# Side-chain swaps in an antibody Fv against a WYL domain-containing protein

The target was a WYL domain-containing protein from Verrucomicrobiaceae.

Target sequence: MDIPHYSTQPDSEEIRRAIREHLLVEFYYIGELLTVEPYIHGMGRRYQAPVLLAWDETNGWKEYSCMRIRRLQVLDQRYAQSREDYDPTDPRIKKVDVAAKVIGRLAPVSK

Starting Fv, with each chain numbered sequentially: VH: EVQLVESGGGLVQPGGSLRLSCAASGYTSSSREIHWVRQAPGKGLEWVGYNDIRDGETNYNEKFKGRFTISSDKSKNTAYLQMNSLRAEDTAVYYCSRTGMYFVLAYWGQGTLVTVSS VL: DIQMTQSPSSLSASVGDRVTITCRASQAIKNYLAWYQQKPGKAPKLLIYSASTLQTGVPSRFSGSGSGTDFTLTISSLQPEDFATYYCQEFKTETYTFGQGTKVEIK

Backbone model:
């Protein structure tokens, strides 16, 4: 038996679409609006609850508890390149529902 | 096309109650929220609160908590503003507005006038 | 709570003038700010969102700038249909706050 569905969670299909299509999302989290690049939706290891692993310039990488995400919106703006340190197998995620495909170019200039 | 029509305004005595309706049609993929914004004669815009018509979530400007209640009827795609213990300073045009993408108030009704007077 | 202060409260201008309206937030709101136009007897109309992005159908003579606490709406060449009241509005927190408005009148 998998983890129960929470009625107050944001629409999981919207989160999956945003991750698959590399679309930015906005939502309120603990009373404050955030605009993030969403990368992984799944079950968080620490508290075994649904999380969104996402990146923004202010907070960097952060796990967002889906139960605390309010008023989520998928935007019409995409990020063009995955963050250099993005790991689709991030160990903080116990069970991956969806993870963003790595996109963009990444060739180190030299050693 | 998104359309919003407010109704239910009128003259009411201080201490009275009034319920406004906001009938919505059309959809946007970005938001389901109906906001209430009021404007007293000659004054600026004042946010009252919102309701998410699909799941009933609400939030209020603290100034109106306890006196105003926002609700919805999903089957009629209609939001309501119940105003109780009305005072003269509640005299205003009341607008409903639907959010678009980026949490902005992109769609507005025509407004309905509430007059609170002896 | 965030307070939004507009300047000036009113101004008189002629067709063709460049008009600048400012809005100041009591704390940083990044670019989470919108501008609205309202004509007498009408509902407000969204002009600009995210501080600087024009809403579809808004003429290019309107522009917005700023981030953090200080924001500006500019009308590069005022037209007869632009005489109206303009409001800024923040949405960084879950409570929406409008500025007090700026009335632009014909000289």
């Amino acid at each position: 038996m998998d983890i129960p569905h929470y009625s107050t969670q944001p629409d999981s299909e919207e989160i999956r679409r945003a991750i698959r299509e590399h679309l930015l999302v906005e939502f309120y989290y603990i009373g404050e609006l955030l605009t993030v690049e969403p990368y992984i939706h799944g079950m968080g290891r620490r508290y075994q609850a649904p999380v969104l692993l996402a990146w923004d310039e202010t907070n960097g990488w952060k796990e967002y508890s889906c139960m605390r995400i309010r008023r989520l919106q998928v935007l019409d703006q995409r990020y063009a390149q995955s963050r250099e340190d993005y790991d689709p197998t991030d160990p903080r995620i116990k069970k991956v529902d969806v993870a963003a495909k790595v996109i963009g170019r990444l060739a180190p200039v030299s050693k | 096309e998104v359309q919003l029509v407010e109704s239910g305004g009128g003259l009411v005595q201080p201490g009275g109650s009034l319920r406004l309706s906001c009938a919505a049609s059309g959809y946007t993929s970005s938001s389901r929220e109906i906001h209430w914004v009021r404007q007293a004669p000659g004054k600026g815009l004042e946010w009252v609160g919102y309701n998410d018509i699909r799941d009933g979530e609400t939030n209020y400007n603290e100034k109106f908590k306890g006196r105003f209640t926002i609700s919805s009827d999903k089957s009629k795609n209609t939001a309501y503003l119940q105003m109780n213990s009305l005072r003269a300073e509640d005299t205003a045009v009341y607008y409903c507005s639907r959010t678009g993408m980026y949490f902005v108030l992109a769609y507005w009704g025509q407004g309905t006038l509430v007059t609170v007077s002896s | 709570d965030i307070q939004m202060t507009q300047s000036p409260s009113s101004l008189s201008a002629s067709v063709g003038d460049r008009v600048t309206i400012t809005c100041r937030a009591s704390q940083a709101i990044k670019n989470y700010l919108a501008w609205y136009q309202q004509k007498p007897g009408k509902a407000p109309k969204l002009l600009i969102y995210s501080a600087s992005t024009l809403q579809t159908g808004v003429p290019s003579r309107f522009s917005g700038s700023g981030s953090g606490t200080d924001f500006t709406l500019t009308i590069s060449s005022l037209q007869p249909e632009d005489f109206a009241t303009y409001y800024c509005q923040e949405f960084k927190t879950e409570t929406y706050t409008f500025g007090q408005g700026t009335k632009v009148e014909i000289k």

All structures and binding outcomes here were computed rather than measured.

## Step 1: light-chain Phe91Ile and Glu94Val

The Phe91Ile/Glu94Val variant, modelled with the target, was seemingly a stronger binder than the start and became the baseline. In CDR-L3, Ile91 preserved the backbone hydrogen bond to target Tyr28 and the packing against Leu33. Val94 still lay against target Tyr28 and Gly31 but gave up the salt bridge to Arg71. Light-chain Tyr96 gained a hydrogen bond to target Tyr28, while heavy-chain Tyr102 lost its backbone bond to target Gln73. Neither swap could be credited alone.

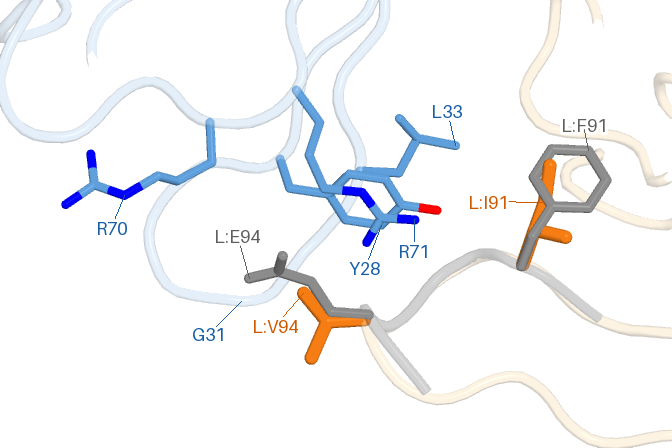
Light-chain Phe91Ile and Glu94Val near target Tyr28, Gly31, Leu33 and Arg71, with old side chains gray, new ones orange and target residues blue. Only one of the repeated predictions is pictured each time, with dashes for its possible hydrogen bonds; a bond that most other predictions lack is treated as absent in the text.

## Step 2: heavy-chain Asp55Phe and light-chain Tyr32Gly

Per the model, Asp55Phe with Tyr32Gly probably impaired recognition severely, and no reliable complex emerged. Asp55 in CDR-H2 had only grazed target Ser7. Tyr32 in CDR-L1 had packed against target Leu33 and hydrogen-bonded to Thr35, including its backbone. Removing that side chain seemed the likelier cause, although the bulky Phe55 may have contributed.

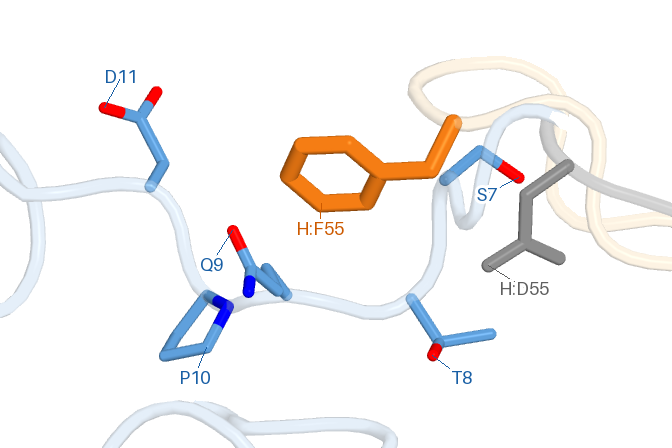
Heavy-chain Asp55Phe beside target Ser7 through Asp11.

## Step 3: heavy-chain Tyr102Phe and Phe103Ile

For the Tyr102Phe/Phe103Ile variant, predicted affinity fell far below the baseline, with no dependable binding mode. In CDR-H3, Tyr102 had rested on target Leu75 and hydrogen-bonded to Asp76, while Phe103 had nestled among target Glu26, Tyr28, Leu33, Arg71 and Gln73. The swaps removed a hydroxyl and a broad aromatic face together, and either loss could have mattered.

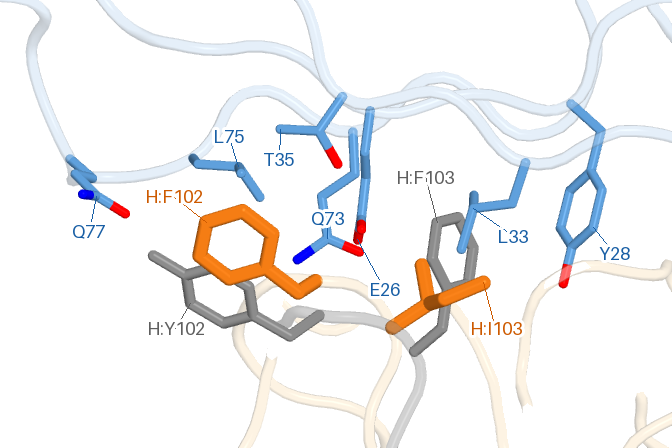
Heavy-chain Tyr102Phe and Phe103Ile with target Glu26, Tyr28, Leu33, Gln73 and Leu75.

## Step 4: light-chain Tyr32Phe and Val94Asp

Predicted engagement of the target by the Tyr32Phe/Val94Asp variant waned. Phe32 packed against target Leu33 and Leu34 but, lacking a hydroxyl, no longer bonded to Thr35. Asp94 formed a salt bridge with target Arg71 and kept Tyr28, but left Gly31. Heavy-chain Arg32 also paired with target Glu14, and heavy-chain Tyr102 regained its bond to target Gln73. These gains apparently did not offset the losses, and the baseline stood.

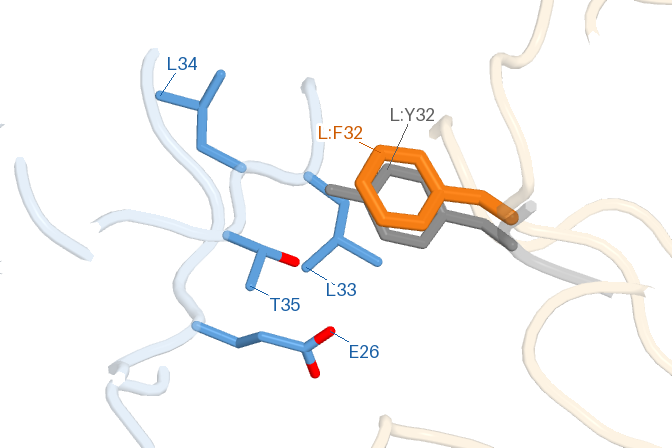
Light-chain Tyr32Phe beside target Leu33, Leu34 and Thr35.

## Step 5: heavy-chain Tyr102Arg

The modelled Tyr102Arg variant was seemingly a weaker binder than the baseline. Arg102 stayed on target Leu75, formed a salt bridge with Glu26 and bonded to Gln73 through its backbone. Heavy-chain Gly100 also bonded to target Gln73, and heavy-chain Glu57 packed against target Arg70. However, target Asp76 lost both its hydrogen bond and its packing with heavy-chain Met101, which suggested that holding Asp76 was worth more than the new charge pair.

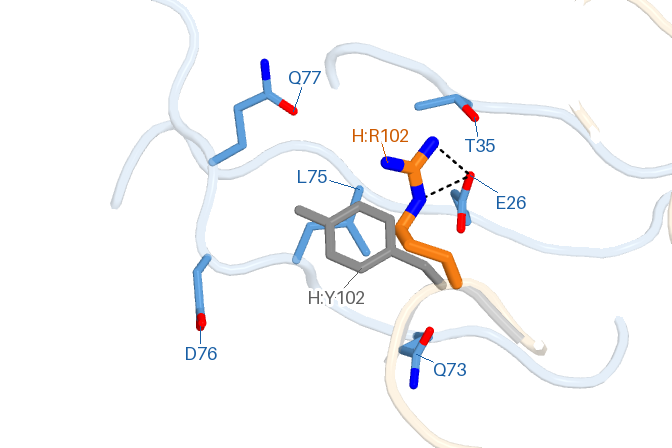
Heavy-chain Tyr102Arg among target Glu26, Gln73, Leu75 and Asp76.

## Step 6: heavy-chain Glu33Gln

According to the model, Glu33Gln probably damaged recognition badly, leaving no trustworthy pose. Glu33 in CDR-H1 had formed a salt bridge with target Arg71. Glutamine has nearly the same shape but no charge, so this lone swap pointed to the charge pair as an anchor.

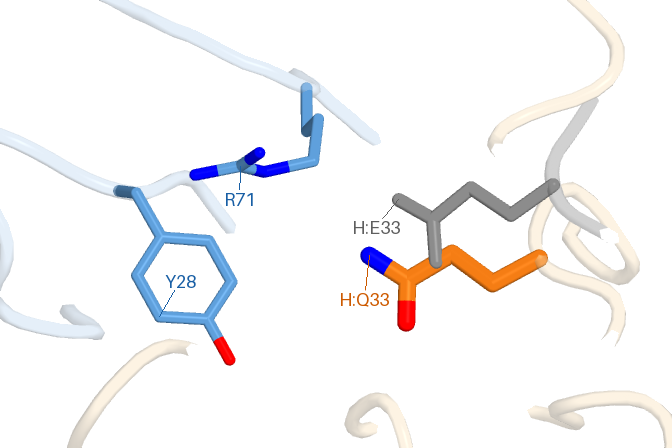
Heavy-chain Glu33Gln with target Tyr28 and Arg71.

## Step 7: heavy-chain Met101Arg and light-chain Ile91Ala

With Met101Arg and Ile91Ala, expected affinity dropped steeply from the baseline, and the Fv could not be placed reliably. Met101 had packed against target Leu75 and Asp76, and Ile91 against target Leu33. Putting charge beside one leucine and withdrawing bulk from the other may each have hurt.

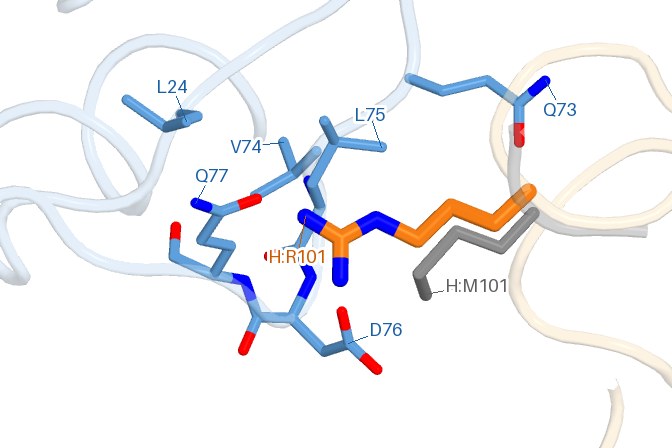
Heavy-chain Met101Arg, laid onto the earlier design's pose, near target Gln73, Leu75 and Asp76.

## Step 8: heavy-chain Met101Leu and Tyr102Arg

Modelled engagement by the Met101Leu/Tyr102Arg variant weakened. Leu101 merely brushed target Gln73, where methionine had covered Leu75 and Asp76. Arg102 again paired with target Glu26 at the expense of Asp76, and light-chain Tyr96 lost its bond to target Tyr28. Since Tyr102Arg had been unfavorable alone, this said little about leucine itself.

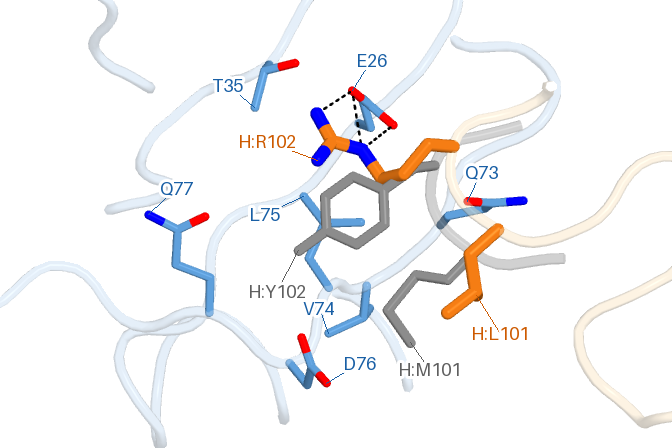
Heavy-chain Met101Leu and Tyr102Arg with target Glu26, Gln73, Leu75 and Asp76.

## Step 9: heavy-chain Met101Leu and light-chain Val94Glu

In the modelled complex, the Met101Leu/Val94Glu variant appeared to bind more strongly and became the baseline. With tyrosine beside it, Leu101 packed against target Gln73, Leu75 and Asp76. The restored Glu94 kept target Tyr28 and left Gly31, but formed salt bridges with Arg70 and Arg71, a good charge match for that basic loop. Heavy-chain Tyr50 gained a hydrogen bond to target Arg70, while light-chain Ile91 slipped off target Leu33. Either swap could have driven the gain.

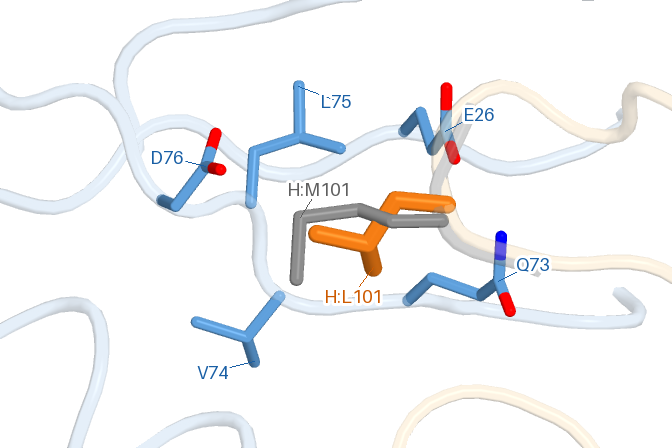
Heavy-chain Met101Leu beside target Gln73, Leu75 and Asp76.

## Step 10: heavy-chain Asp55Asn and Gly100Ser

Per the model, Asp55Asn with Gly100Ser probably enhanced recognition, and both swaps were carried forward. Before and after, position 55 only skimmed target Ser7 and Thr8, and position 100 only skimmed target Gln73. The contacts did not explain the improvement.

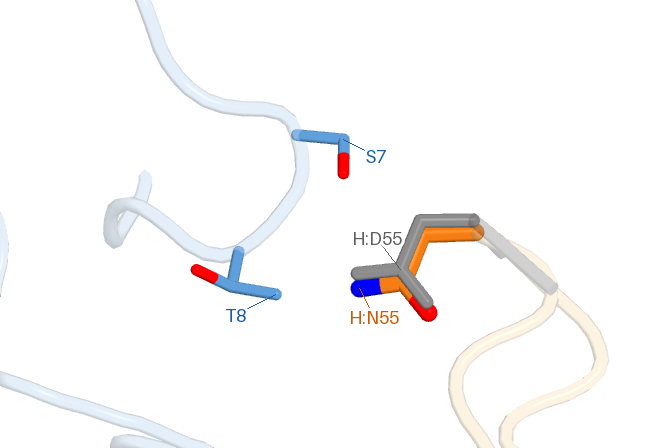
Heavy-chain Asp55Asn near target Ser7 and Thr8.

## Step 11: heavy-chain Tyr102Arg

For Tyr102Arg on this baseline, predicted affinity fell. Arginine kept target Leu75, formed a salt bridge with Glu26 and moved its backbone hydrogen bond from Glu26 to Gln73. Target Asp76 lost its hydrogen bond and its packing with heavy-chain Leu101. Heavy-chain Arg32 released the backbone of target Leu72, though light-chain Ile91 regained target Leu33. The recurring loss of Asp76 again seemed the best explanation.

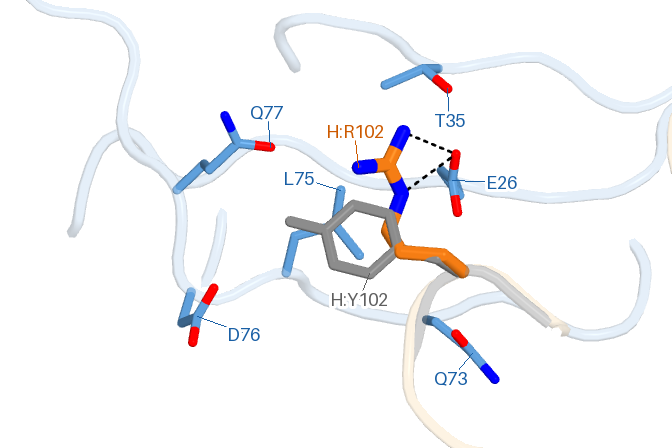
Heavy-chain Tyr102Arg with target Glu26, Gln73, Leu75 and Asp76.

## Step 12: heavy-chain Arg32Glu and light-chain Tyr32Val

Computed engagement by the Arg32Glu/Tyr32Val variant waned sharply, and the Fv adopted a different pose. Heavy-chain Glu32 found no stable partner, whereas arginine had bonded to the backbone of target Leu72. Light-chain Val32 lay against target Ile30 instead of Leu33 and Thr35. Neither new side chain could donate a hydrogen bond, which may have unseated the Fv.

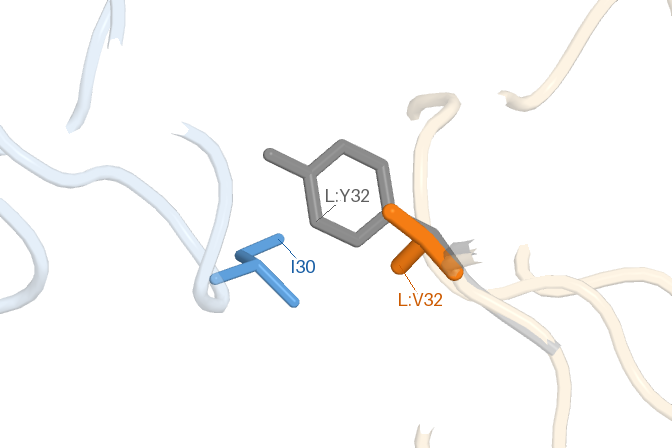
Light-chain Tyr32Val near target Ile30, with the old binder laid onto the new pose.

## Step 13: heavy-chain Glu57Gln and light-chain Tyr32Phe

Modelled with the target, the Glu57Gln/Tyr32Phe variant seemed a weaker binder. In CDR-H2, neutral Gln57 lost the salt bridge to target Arg70 and rested on Thr8. Phe32 kept target Leu33 but again lost Thr35. Hydrogen bonds from heavy-chain Arg32 to target Leu72 and from light-chain Lys30 to target Thr58 also disappeared. Both swaps removed polar contacts, so the blame could not be divided.

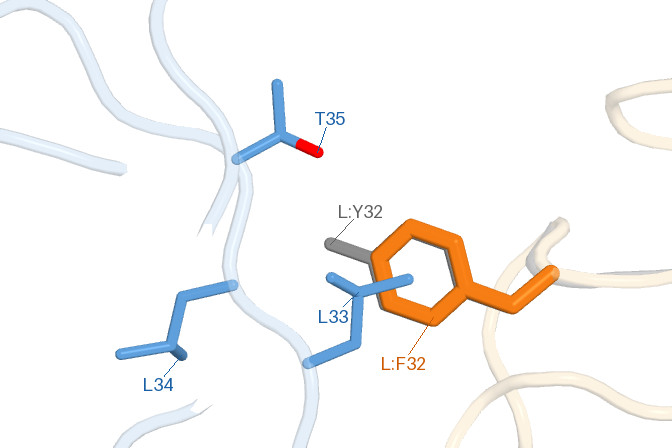
Light-chain Tyr32Phe with target Leu33, Leu34 and Thr35.

## Step 14: heavy-chain Arg32His and Asn55Ala

The model indicated that Arg32His with Asn55Ala probably impaired recognition. The shorter His32 did not keep arginine's bond to the backbone of target Leu72, and Ala55 stayed marginal, near target Tyr6 and Thr8. Light-chain Lys30 also lost its bond to target Thr58. These lost bonds offered a possible explanation, but neither swap was tested alone.

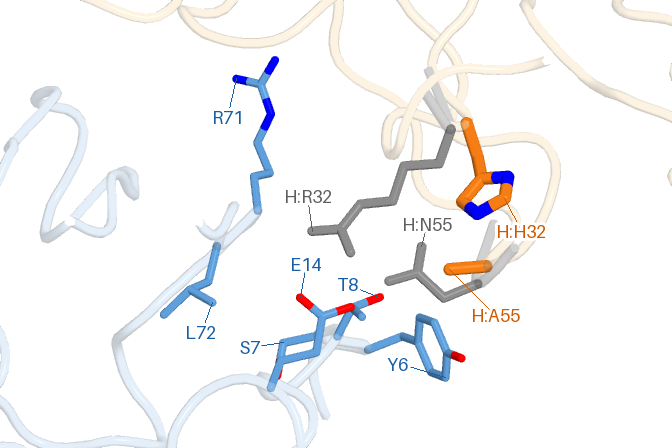
Heavy-chain Arg32His and Asn55Ala with target Tyr6, Thr8, Glu14 and Leu72.

## Step 15: heavy-chain Ser100Asn and light-chain Glu94Asp

For the Ser100Asn/Glu94Asp variant, predicted affinity plunged relative to the baseline, and no credible complex formed. Ser100 had sat at the fringe of target Gln73, while Glu94 had contacted target Tyr28, Arg70 and Arg71. Aspartate has less reach, but it had still paired with Arg71 in step 4, so crowding by the larger Asn100 was also plausible.

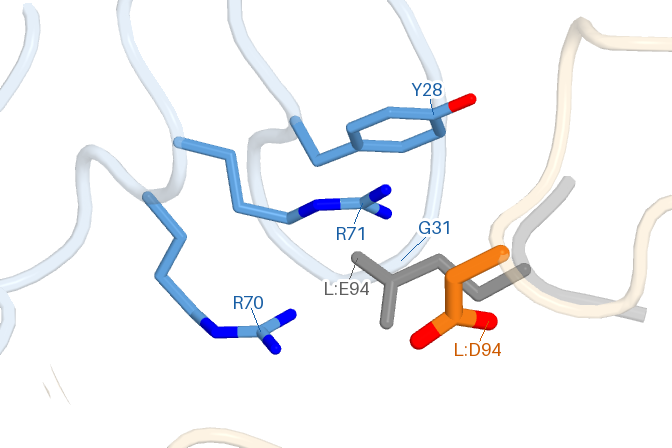
Light-chain Glu94Asp, laid onto the earlier design's pose, near target Tyr28, Arg70 and Arg71.

## Step 16: light-chain Tyr96Trp

Predicted engagement by the Tyr96Trp variant intensified, making it the baseline. In CDR-L3, Trp96 kept the hydrogen bond to target Tyr28 but not the one to Arg71. Light-chain Ile91 regained packing against target Leu33, as did light-chain Glu94 against target Gly31. Heavy-chain Tyr50 lost its bonds to target Arg70 and Arg71, and heavy-chain Arg32 its bond to target Leu72. The larger ring may have seated the loop more snugly, outweighing those losses.

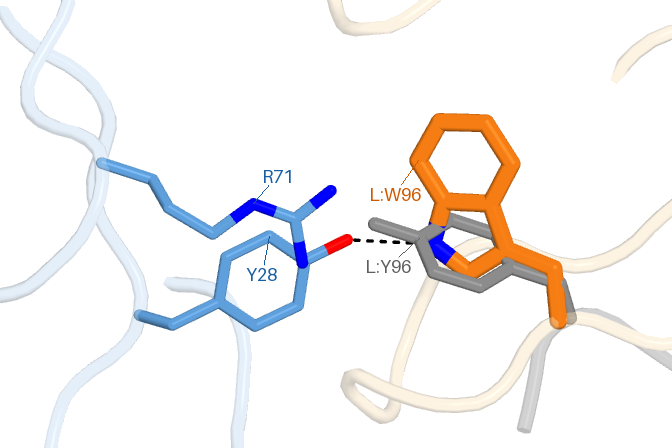
Light-chain Tyr96Trp with target Tyr28 and Arg71.

## Step 17: heavy-chain Tyr102His and Phe103Tyr

The modelled Tyr102His/Phe103Tyr variant was seemingly a weaker binder. His102 kept target Leu75 but lost Asp76, and its backbone bond shifted from Glu26 to Gln73. Tyr103 retained phenylalanine's packing and added hydrogen bonds to the backbones of target Glu26 and Arg71. Light-chain Lys30 stopped packing against target Thr58. Losing Asp76 fitted the earlier pattern, though burying a new hydroxyl might also have carried a cost.

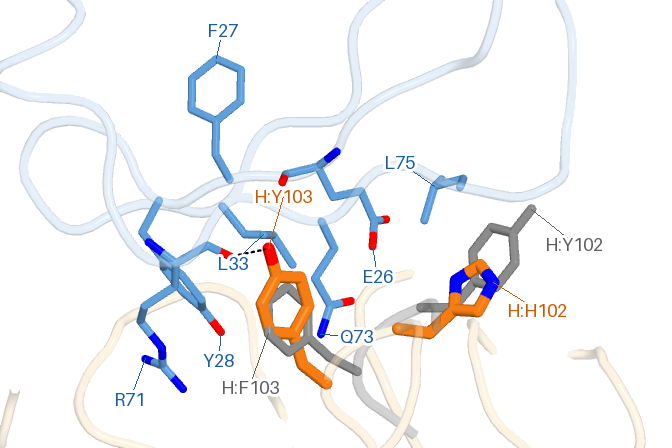
Heavy-chain Tyr102His and Phe103Tyr among target Glu26, Tyr28, Arg71, Gln73 and Leu75.

## The resulting design

The best design came from step 16. It carried heavy-chain Asp55Asn, Gly100Ser and Met101Leu with light-chain Phe91Ile and Tyr96Trp. Its interface was modelled confidently, and it was predicted to bind far better than the start.

Final sequence: VH: EVQLVESGGGLVQPGGSLRLSCAASGYTSSSREIHWVRQAPGKGLEWVGYNDIRNGETNYNEKFKGRFTISSDKSKNTAYLQMNSLRAEDTAVYYCSRTSLYFVLAYWGQGTLVTVSS VL: DIQMTQSPSSLSASVGDRVTITCRASQAIKNYLAWYQQKPGKAPKLLIYSASTLQTGVPSRFSGSGSGTDFTLTISSLQPEDFATYYCQEIKTETWTFGQGTKVEIK

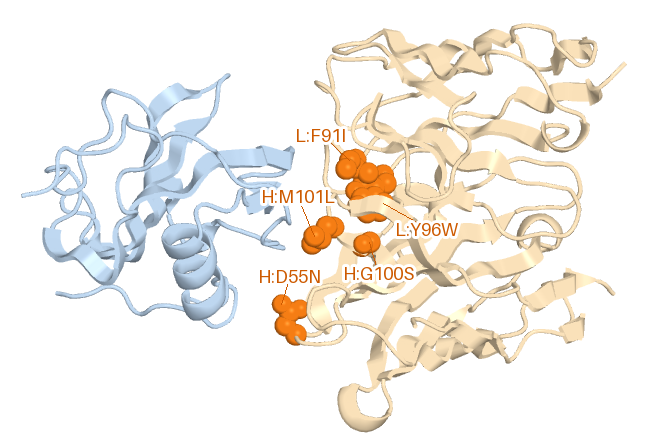
The whole final complex, with the target pale blue, the binder pale orange and side chains that differ from the start as orange spheres.

## What the predictions favored for this target

At the target's Arg70–Gln77 loop, the predictions favored acidic partners for the arginines: heavy-chain Glu33 for Arg71 and, less certainly, heavy-chain Glu57 for Arg70. Further along, they favored nonpolar heavy-chain Leu101 and aromatic Tyr102 over target Leu75, with the tyrosine bonding to Asp76. Heavy-chain Phe103 spanned this loop and the target's strands, while heavy-chain Tyr50 packed against target Arg71.

Along those strands, the favored arrangement had light-chain Tyr32 on target Leu33 and Thr35, light-chain Ile91 on target Tyr28 and Leu33, and light-chain Trp96 bonding to target Tyr28. Light-chain Lys92, never varied, paired with target Glu32 and the Leu33 backbone. Light-chain position 94 accepted valine or glutamate, and in the final model its glutamate contributed packing rather than salt bridges.

The clearest swaps to avoid were neutralizing heavy-chain Glu33 and putting arginine at heavy-chain 102. Every variant that replaced light-chain Tyr32 or heavy-chain Phe103, or put aspartate at light-chain 94, also fared worse, though always alongside another swap. Overall, the predictions favored preserving these anchors and refining the packing around them, since an added salt bridge or hydrogen bond did not by itself make a better design.